The target is a DUF6922 domain-containing protein from Ignavibacteriota.

Target sequence: MRTFTQEEKDLLSPVFWEIDIDKIDKSDFDSHKKYVIERILQYGMTEHVSWMLKNFSENDITDAVKSSRIIDRRTANYWSLHYGINKNEILCFTKQSEMSNSMF

Starting minibinder sequence: MLSKELKKELKKELEELYKGMKAAYLEMLKIVKKFRNDDGSVDEDNPEFKEEMYAPHNKFLDYHFAYFEIEKILKADQ

The two are predicted to dock like this:
């Protein structure tokens, strides 16, 4: 079972300001992958994105883009274009775009 | 194949984008510190927090997305 190292916690803590990173670290790395990915997509600096790409698969990342209820519309739009994800597969757009045509 | 001169210009642009991204990121962290509760948490649903974060977060995303597009161009040339 993989857990976060102290170096990883120090790297990630600036983008995890809403929760206690130690609570995430008490559980399985893979069980929190979606939340970790979402925070990095939305708020990650280049070093955070580089770490994400080394530690998670493209499928893990694209699944997070598709199913996230946390990332904003601009973030979802950028990463969906980056990975070639159809916007009708993205939860953020299907729920909100029923009331709006904005791609932000 | 990018020319040596164009690569130099794009690398210079990456440096400037990183500086802008970092500055916007630090603006966001100042707002986080301002709204941090005594237990260290932040209520991201607080409408005042959302209002203050809106502009610096959008600046951050502008720099962030531009940076990665240029980085992608440079990596593809290698």
């Amino acid at each position: 079972m993989r857990t976060f190292t102290q170096e990883e916690k120090d790297l990630l803590s600036p983008v995890f300001w809403e929760i206690d990173i130690d609570k995430i670290d008490k559980s399985d790395f893979d069980s929190h992958k979606k939340y970790v990915i979402e925070r990095i997509l939305q708020y990650g600096m280049t070093e955070h994105v580089s770490w994400m790409l080394k530690n998670f698969s493209e499928n893990d990342i694209t699944d997070a883009v598709k199913s996230s209820r946390i990332i904003d519309r601009r973030t979802a739009n950028y990463w969906s274009l980056h990975y070639g994800i159809n916007k009708n597969e993205i939860l953020c757009f299907t729920k909100q775009s029923e009331m709006s045509n904005s791609m932000f | 194949m990018l020319s040596k001169e164009l690569k130099k210009e794009l690398k210079k642009e990456l440096e400037e984008l990183y500086k802008g991204m970092k500055a916007a990121y630090l603006e966001m962290l100042k707002i986080v510190k301002k709204f941090r509760n005594d237990d260290g948490s932040v209520d991201e649903d607080n409408p005042e927090f959302k209002e203050e974060m809106y502009a610096p977060h959008n600046k951050f995303l502008d720099y962030h997305f531009a940076y990665f597009e240029i980085e992608k161009i440079l990596k593809a040339d290698q």

All structures and binding effects here are computed, with outcomes judged by a model's score for the interface rather than by experiment.

How does the binder fare with Y18->L/F60->W/H64->Y, compared with its parent, the best design so far?

It is predicted to bind more weakly and is dropped. In helix 1, L18 only grazes the target's M45, against which Y18 rested. In helix 2, W60 extends its packing to target Q42 and G44, while Y64 trades a hydrogen bond to the target's G44 backbone for contact with V49. The changes cannot be judged separately.

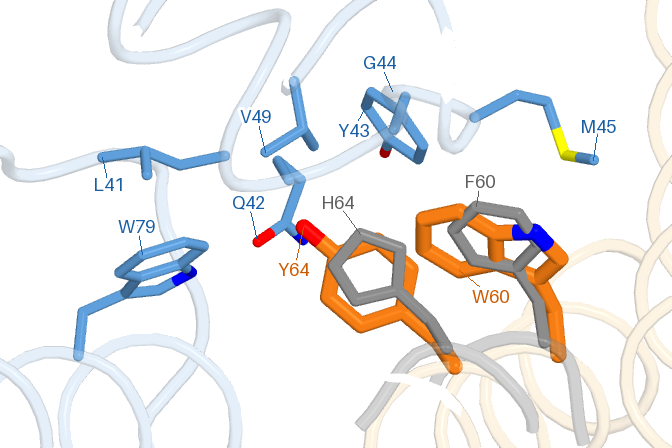
F60->W/H64->Y near target Q42, Y43, G44, M45 and V49, with old side chains gray, new ones orange and target residues blue. In every panel, a dashed line is a polar contact in that particular model; the text follows the consensus of the predictions, so the two can differ.

What does R36->K/F68->L do?

This candidate outperforms in silico and becomes the parent. Loop position 36 stays positive and still just brushes target W17. In helix 2, F68 lay against the target's T46 and V49, whereas L68 meets Y78 and W79. The smaller, flexible leucine may fit better beside these rings, though it is not tested alone.

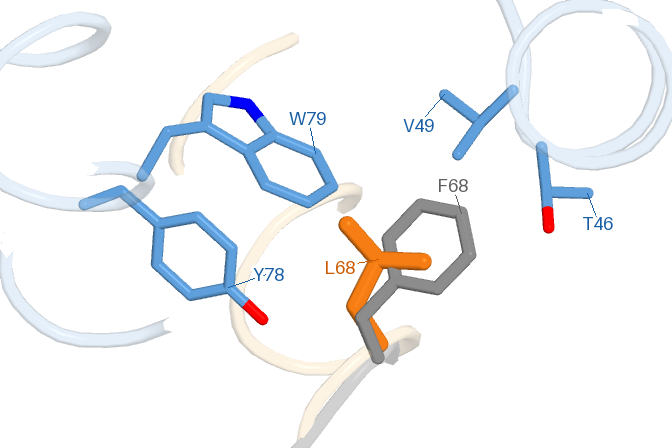
F68->L with target T46, V49, Y78 and W79.

How does L29->V/D62->F/Y67->A compare?

It is far inferior by the score, so the parent stays. In the parent, L29 of helix 1 touches target P14, while in helix 2, D62 forms a salt bridge with target R74 and Y67 leans on target T46. The candidate shortens both packing side chains and removes the charge. No reliable binding arrangement emerges, leaving the cause unresolved.

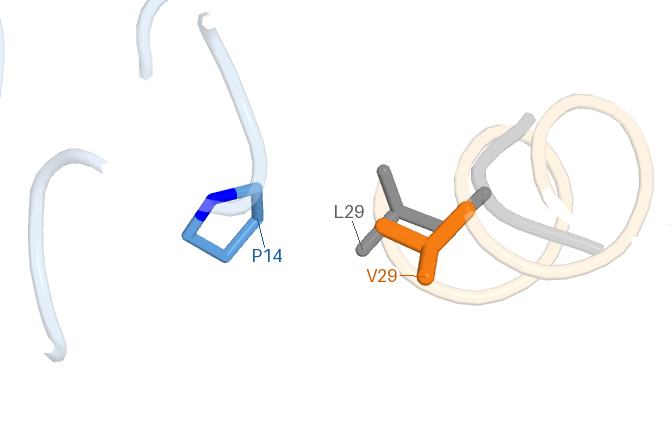
L29->V beside target P14.

What follows from K22->L/V42->A/H64->L?

The score is about level, and the changes are not kept. L22 in helix 1 still contacts target M45, and A42 in the loop still contacts target W17. L64 retains packing on target T46 but cannot make histidine's hydrogen bonds to the G44 and T46 backbone. Those bonds therefore seem dispensable in this combination.

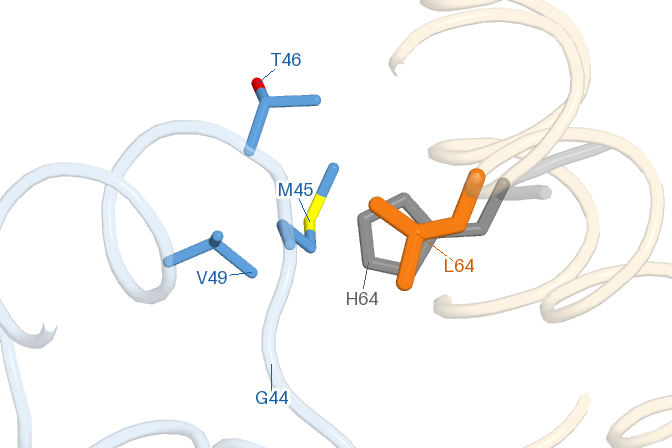
H64->L with target G44, M45, T46 and V49.

What is the effect of K72->D, in helix 2?

The change is predicted to destabilize the complex and is set aside. Lysine packs against and hydrogen-bonds to target H82, while the shorter, negative aspartate bonds to target Y78 instead. Elsewhere, binder Y18, S41 and M53 lose contacts, so the cost may extend beyond the exchanged bond.

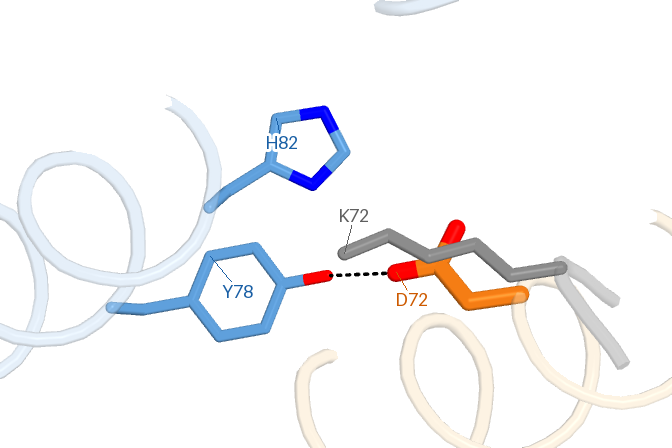
K72->D between target Y78 and H82.

And F65->L, in the same helix?

Tighter binding is predicted, making this the new parent. Leucine touches the same target residues as phenylalanine: R74, T75 and Y78. Nearby, binder H57 gains packing on target Y43 and L61 on target D72, although some other contacts fade. A less bulky hydrophobic group plausibly lets helix 2 settle more comfortably.

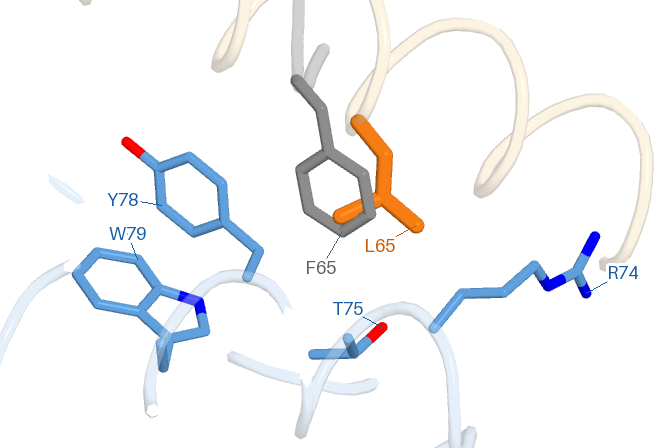
F65->L with target R74, T75, Y78 and W79.

Where does M21->E/Y25->I/E69->S stand?

It performs much like the parent, which is retained. In helix 1, E21 keeps contact with target M45 and bonds to the T46 backbone, but brings its negative charge near the target's E47. I25 holds M45 and gives up H48, and S69 in helix 2 hardly reaches target Y78. Gains and losses may cancel.

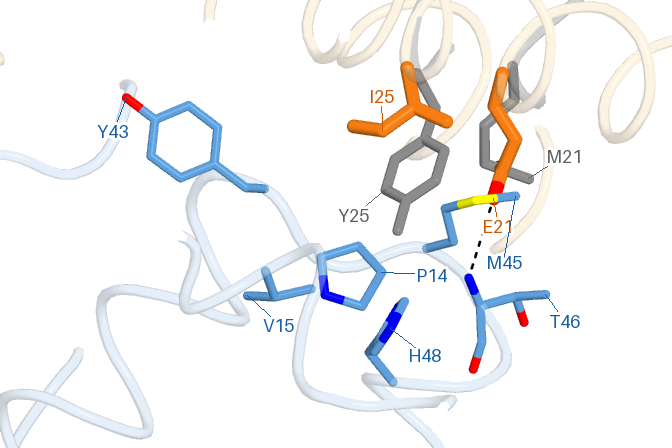
Y25->I/M21->E near target P14, V15, Y43, M45, T46 and H48.

What happens with F60->W/D62->H, both in helix 2?

The candidate underperforms badly in silico and is discarded, with no dependable placement on the target. The parent's F60 sits against target Y43, G44 and M45, and its D62 pairs with target R74. Tryptophan might crowd the first site, and histidine lacks the negative charge that suits the second.

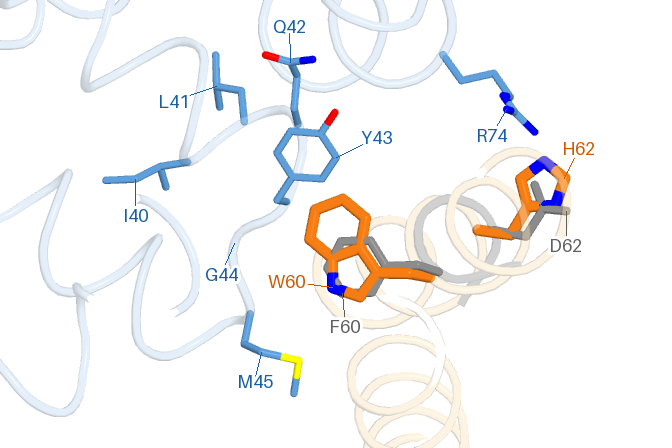
F60->W/D62->H, overlaid on the parent's pose, near target Q42, Y43, G44, M45 and R74.

How does the binder respond to V32->T/L65->A/L68->F?

It is predicted to bind far more weakly, and the parent stands. Threonine puts a hydroxyl where V32 of helix 1 meets target W17. In helix 2, alanine removes most of the side chain lying against target R74, T75 and Y78, and phenylalanine restores bulk at 68. Each could hurt, but the modelled complex is too uncertain to show new contacts.

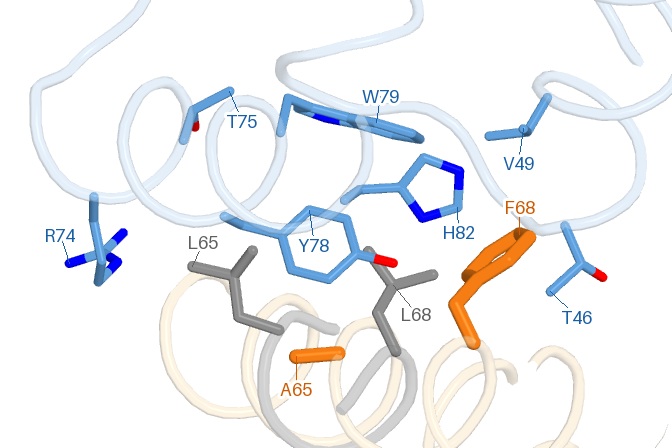
L68->F/L65->A near target T46, V49, R74, T75, Y78 and W79.

What comes of K22->Q/Y25->R/E69->V?

This candidate is inferior by the score and is not adopted. In helix 1, Q22 nearly loses target M45, while R25 keeps M45 and exchanges H48 for P14. V69 in helix 2 still meets target Y78. Thinner packing on M45, or a charge on that greasy patch, may be responsible.

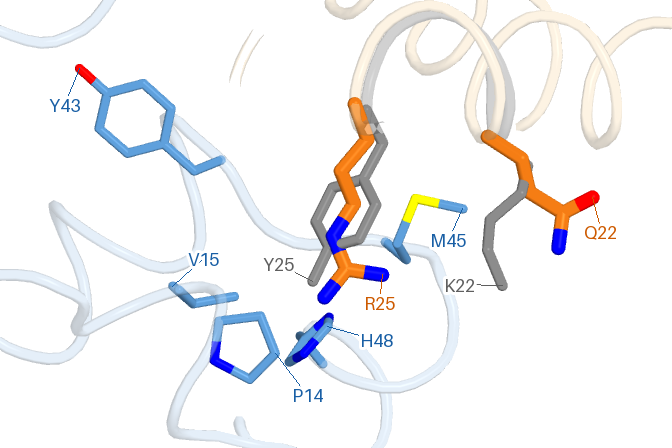
Y25->R/K22->Q near target P14, V15, Y43, M45 and H48.

What about M53->Y/H64->E/E69->Y, all in helix 2?

Together they are predicted to destabilize the complex and are left behind. Y53 packs more fully on target Y43, and Y69 adds contact with target L81 and a hydrogen bond to N77. E64, however, loses histidine's bond to the target's G44 backbone and only skims M45. Since the leucine candidate tolerated losing that bond, poor packing or the added charge is the likelier problem at 64.

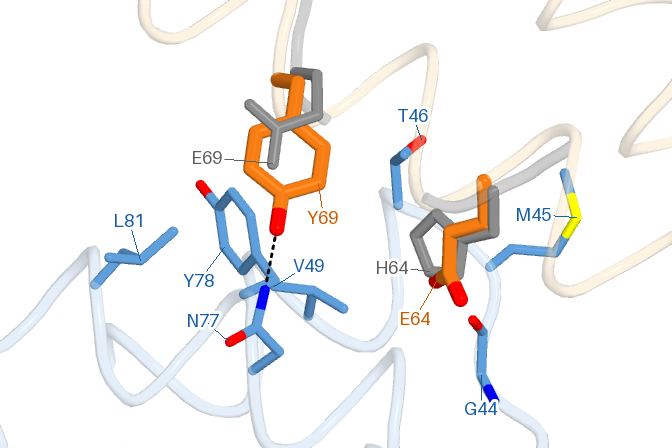
H64->E/E69->Y near target G44, M45, T46, N77, Y78 and L81.

How does Y25->G/D62->Q fare?

It falls far below the parent by the score and is dropped, yielding no trustworthy pose. Glycine removes the ring that covers target M45 and H48 and may loosen helix 1. Glutamine cannot form a salt bridge with target R74. Each replacement of D62 has now accompanied a large loss, which suggests the charge matters, although other changes always came with it.

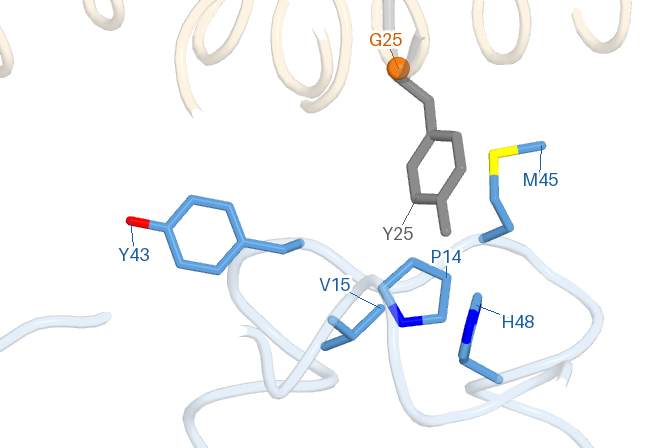
Y25->G, overlaid on the parent's pose, near target P14, V15, Y43, M45 and H48.

What does Y25->F do by itself?

Predicted binding is essentially unchanged, and tyrosine stays. Without its hydroxyl, the ring keeps target M45, leaves H48 and touches P14 and V15. In this parent, hydrophobic bulk appears to be enough at this helix 1 position.

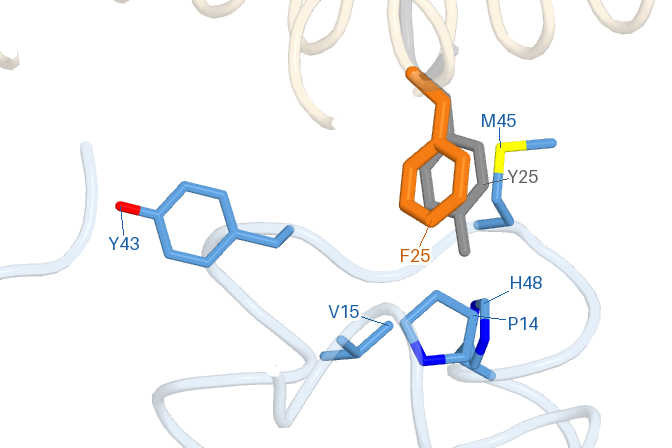
Y25->F with target P14, V15, Y43, M45 and H48.

How does E44->K/N58->D/K72->D compare?

It is superior by the score, and all three changes carry forward. In the loop, E44 bonded to target W17 and paired with R39, but sat near the like-charged E18; K44 makes no lasting contact. In helix 2, D58 turns a hydrogen bond with target R74 into a salt bridge, and binder D72 bonds to target Y78. K72->D alone was unfavorable in an earlier parent, so the gain may come from the new charge pair or from relieved repulsion.

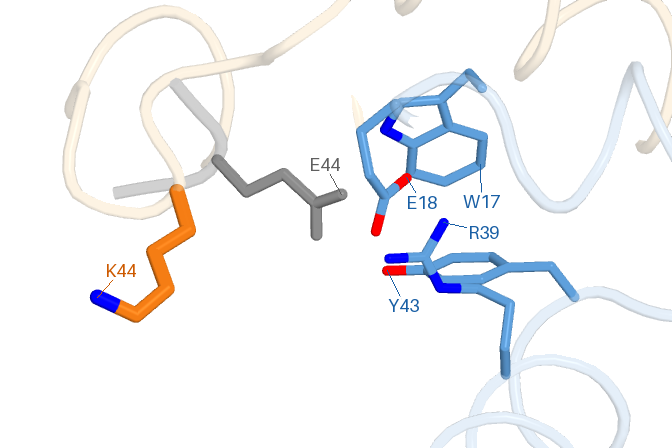
E44->K near target W17, E18, R39 and Y43.

What results from M1->G/M21->A/E69->A?

The candidate is predicted to bind more tightly and takes over as parent. Position 1, at the chain's start, has no stable target contact either way. A21 in helix 1 keeps target M45 but releases T46, and A69 in helix 2 largely withdraws from target Y78. Meanwhile, binder Y18 picks up T46 and binder D72 bonds to target H82. Small, helix-favoring alanines may give their neighbors room.

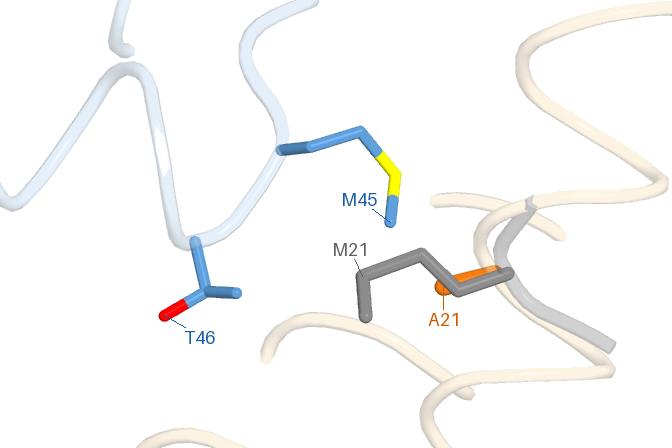
M21->A beside target M45 and T46.

What is the outcome of Y25->F/D72->K?

It underperforms by a wide margin in silico, and the parent remains. F25 abandons target V15, M45 and H48 for P14, W17 and Y43, and binder Y18 and K22 also lose contacts, suggesting that helix 1 shifts. K72 keeps a bond to target H82 but loses Y78. Both residues were acceptable in earlier designs, so their effects seem to depend on the surrounding sequence.

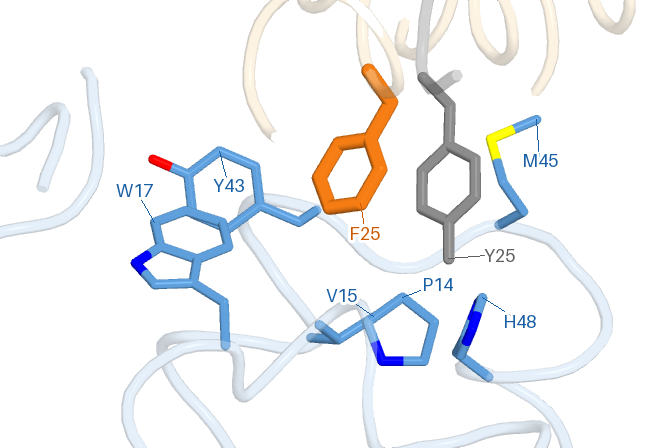
Y25->F near target P14, V15, W17, Y43, M45 and H48.

How does V32->T/H57->K perform?

Much weaker binding is predicted, and neither change is kept. T32 still touches target W17, though with a more polar side chain. K57 in helix 2 stays on target Y43 and gains a salt bridge to the target's D72, but forfeits histidine's hydrogen bond to the Q42 backbone. That loss could matter, yet V32->T also appeared in another very poor candidate, so either change may be responsible.

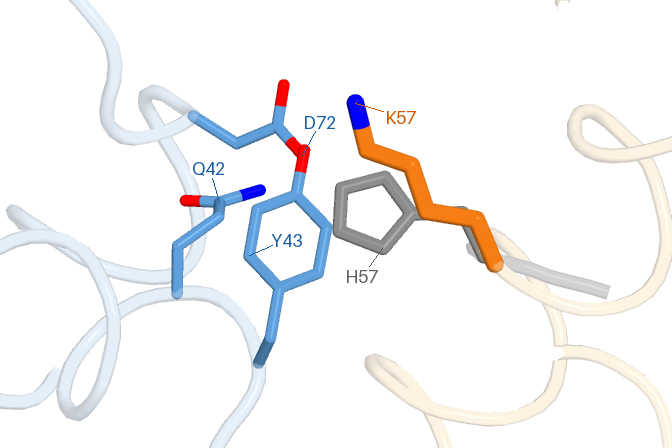
H57->K with target Q42, Y43 and D72.

The best design overall is the candidate that introduced M1->G/M21->A/E69->A, which also inherits R36->K/E44->K/N58->D/F65->L/F68->L/K72->D. It is far superior to the start by the score, with a confidently predicted interface.

Final sequence: GLSKELKKELKKELEELYKGAKAAYLEMLKIVKKFKNDDGSVDKDNPEFKEEMYAPHDKFLDYHLAYLAIEDILKADQ

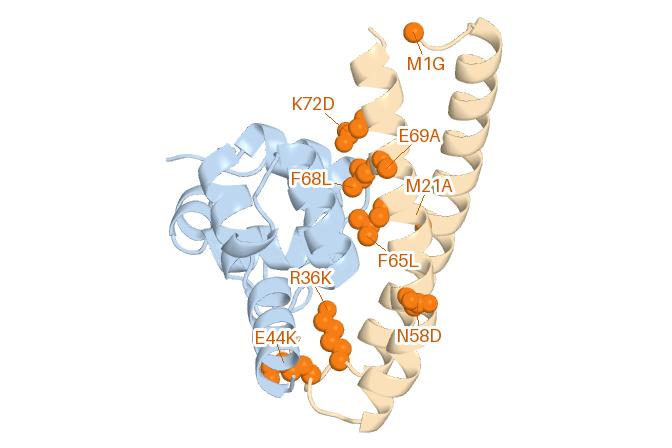
The final complex, with the target pale blue, the binder pale orange and side chains that differ from the start as orange spheres.

The predictions favor a binder that covers the target's patch around Y43 and M45 with hydrophobic side chains, notably phenylalanine at 60 and a sizable residue such as tyrosine at 25. Histidines at binder 57 and 64 reach the target's Q42 and G44 backbone, though leucine seems tolerable at 64. Target R74 is best met by aspartates at 58 and 62, and the surface around target Y78 by leucine rather than phenylalanine at 65 and, less certainly, 68. Alanine suffices at binder 21 and 69, while the preferred hydrogen-bonding residue at 72 depends on context.

The predictions argue against removing the charge at binder 62, enlarging 60 to tryptophan, shrinking 25 to glycine or 65 to alanine, and placing threonine at 32, arginine at 25, lysine at 57 or glutamate at 64. These cautions all come from combined changes, so each remains an inference.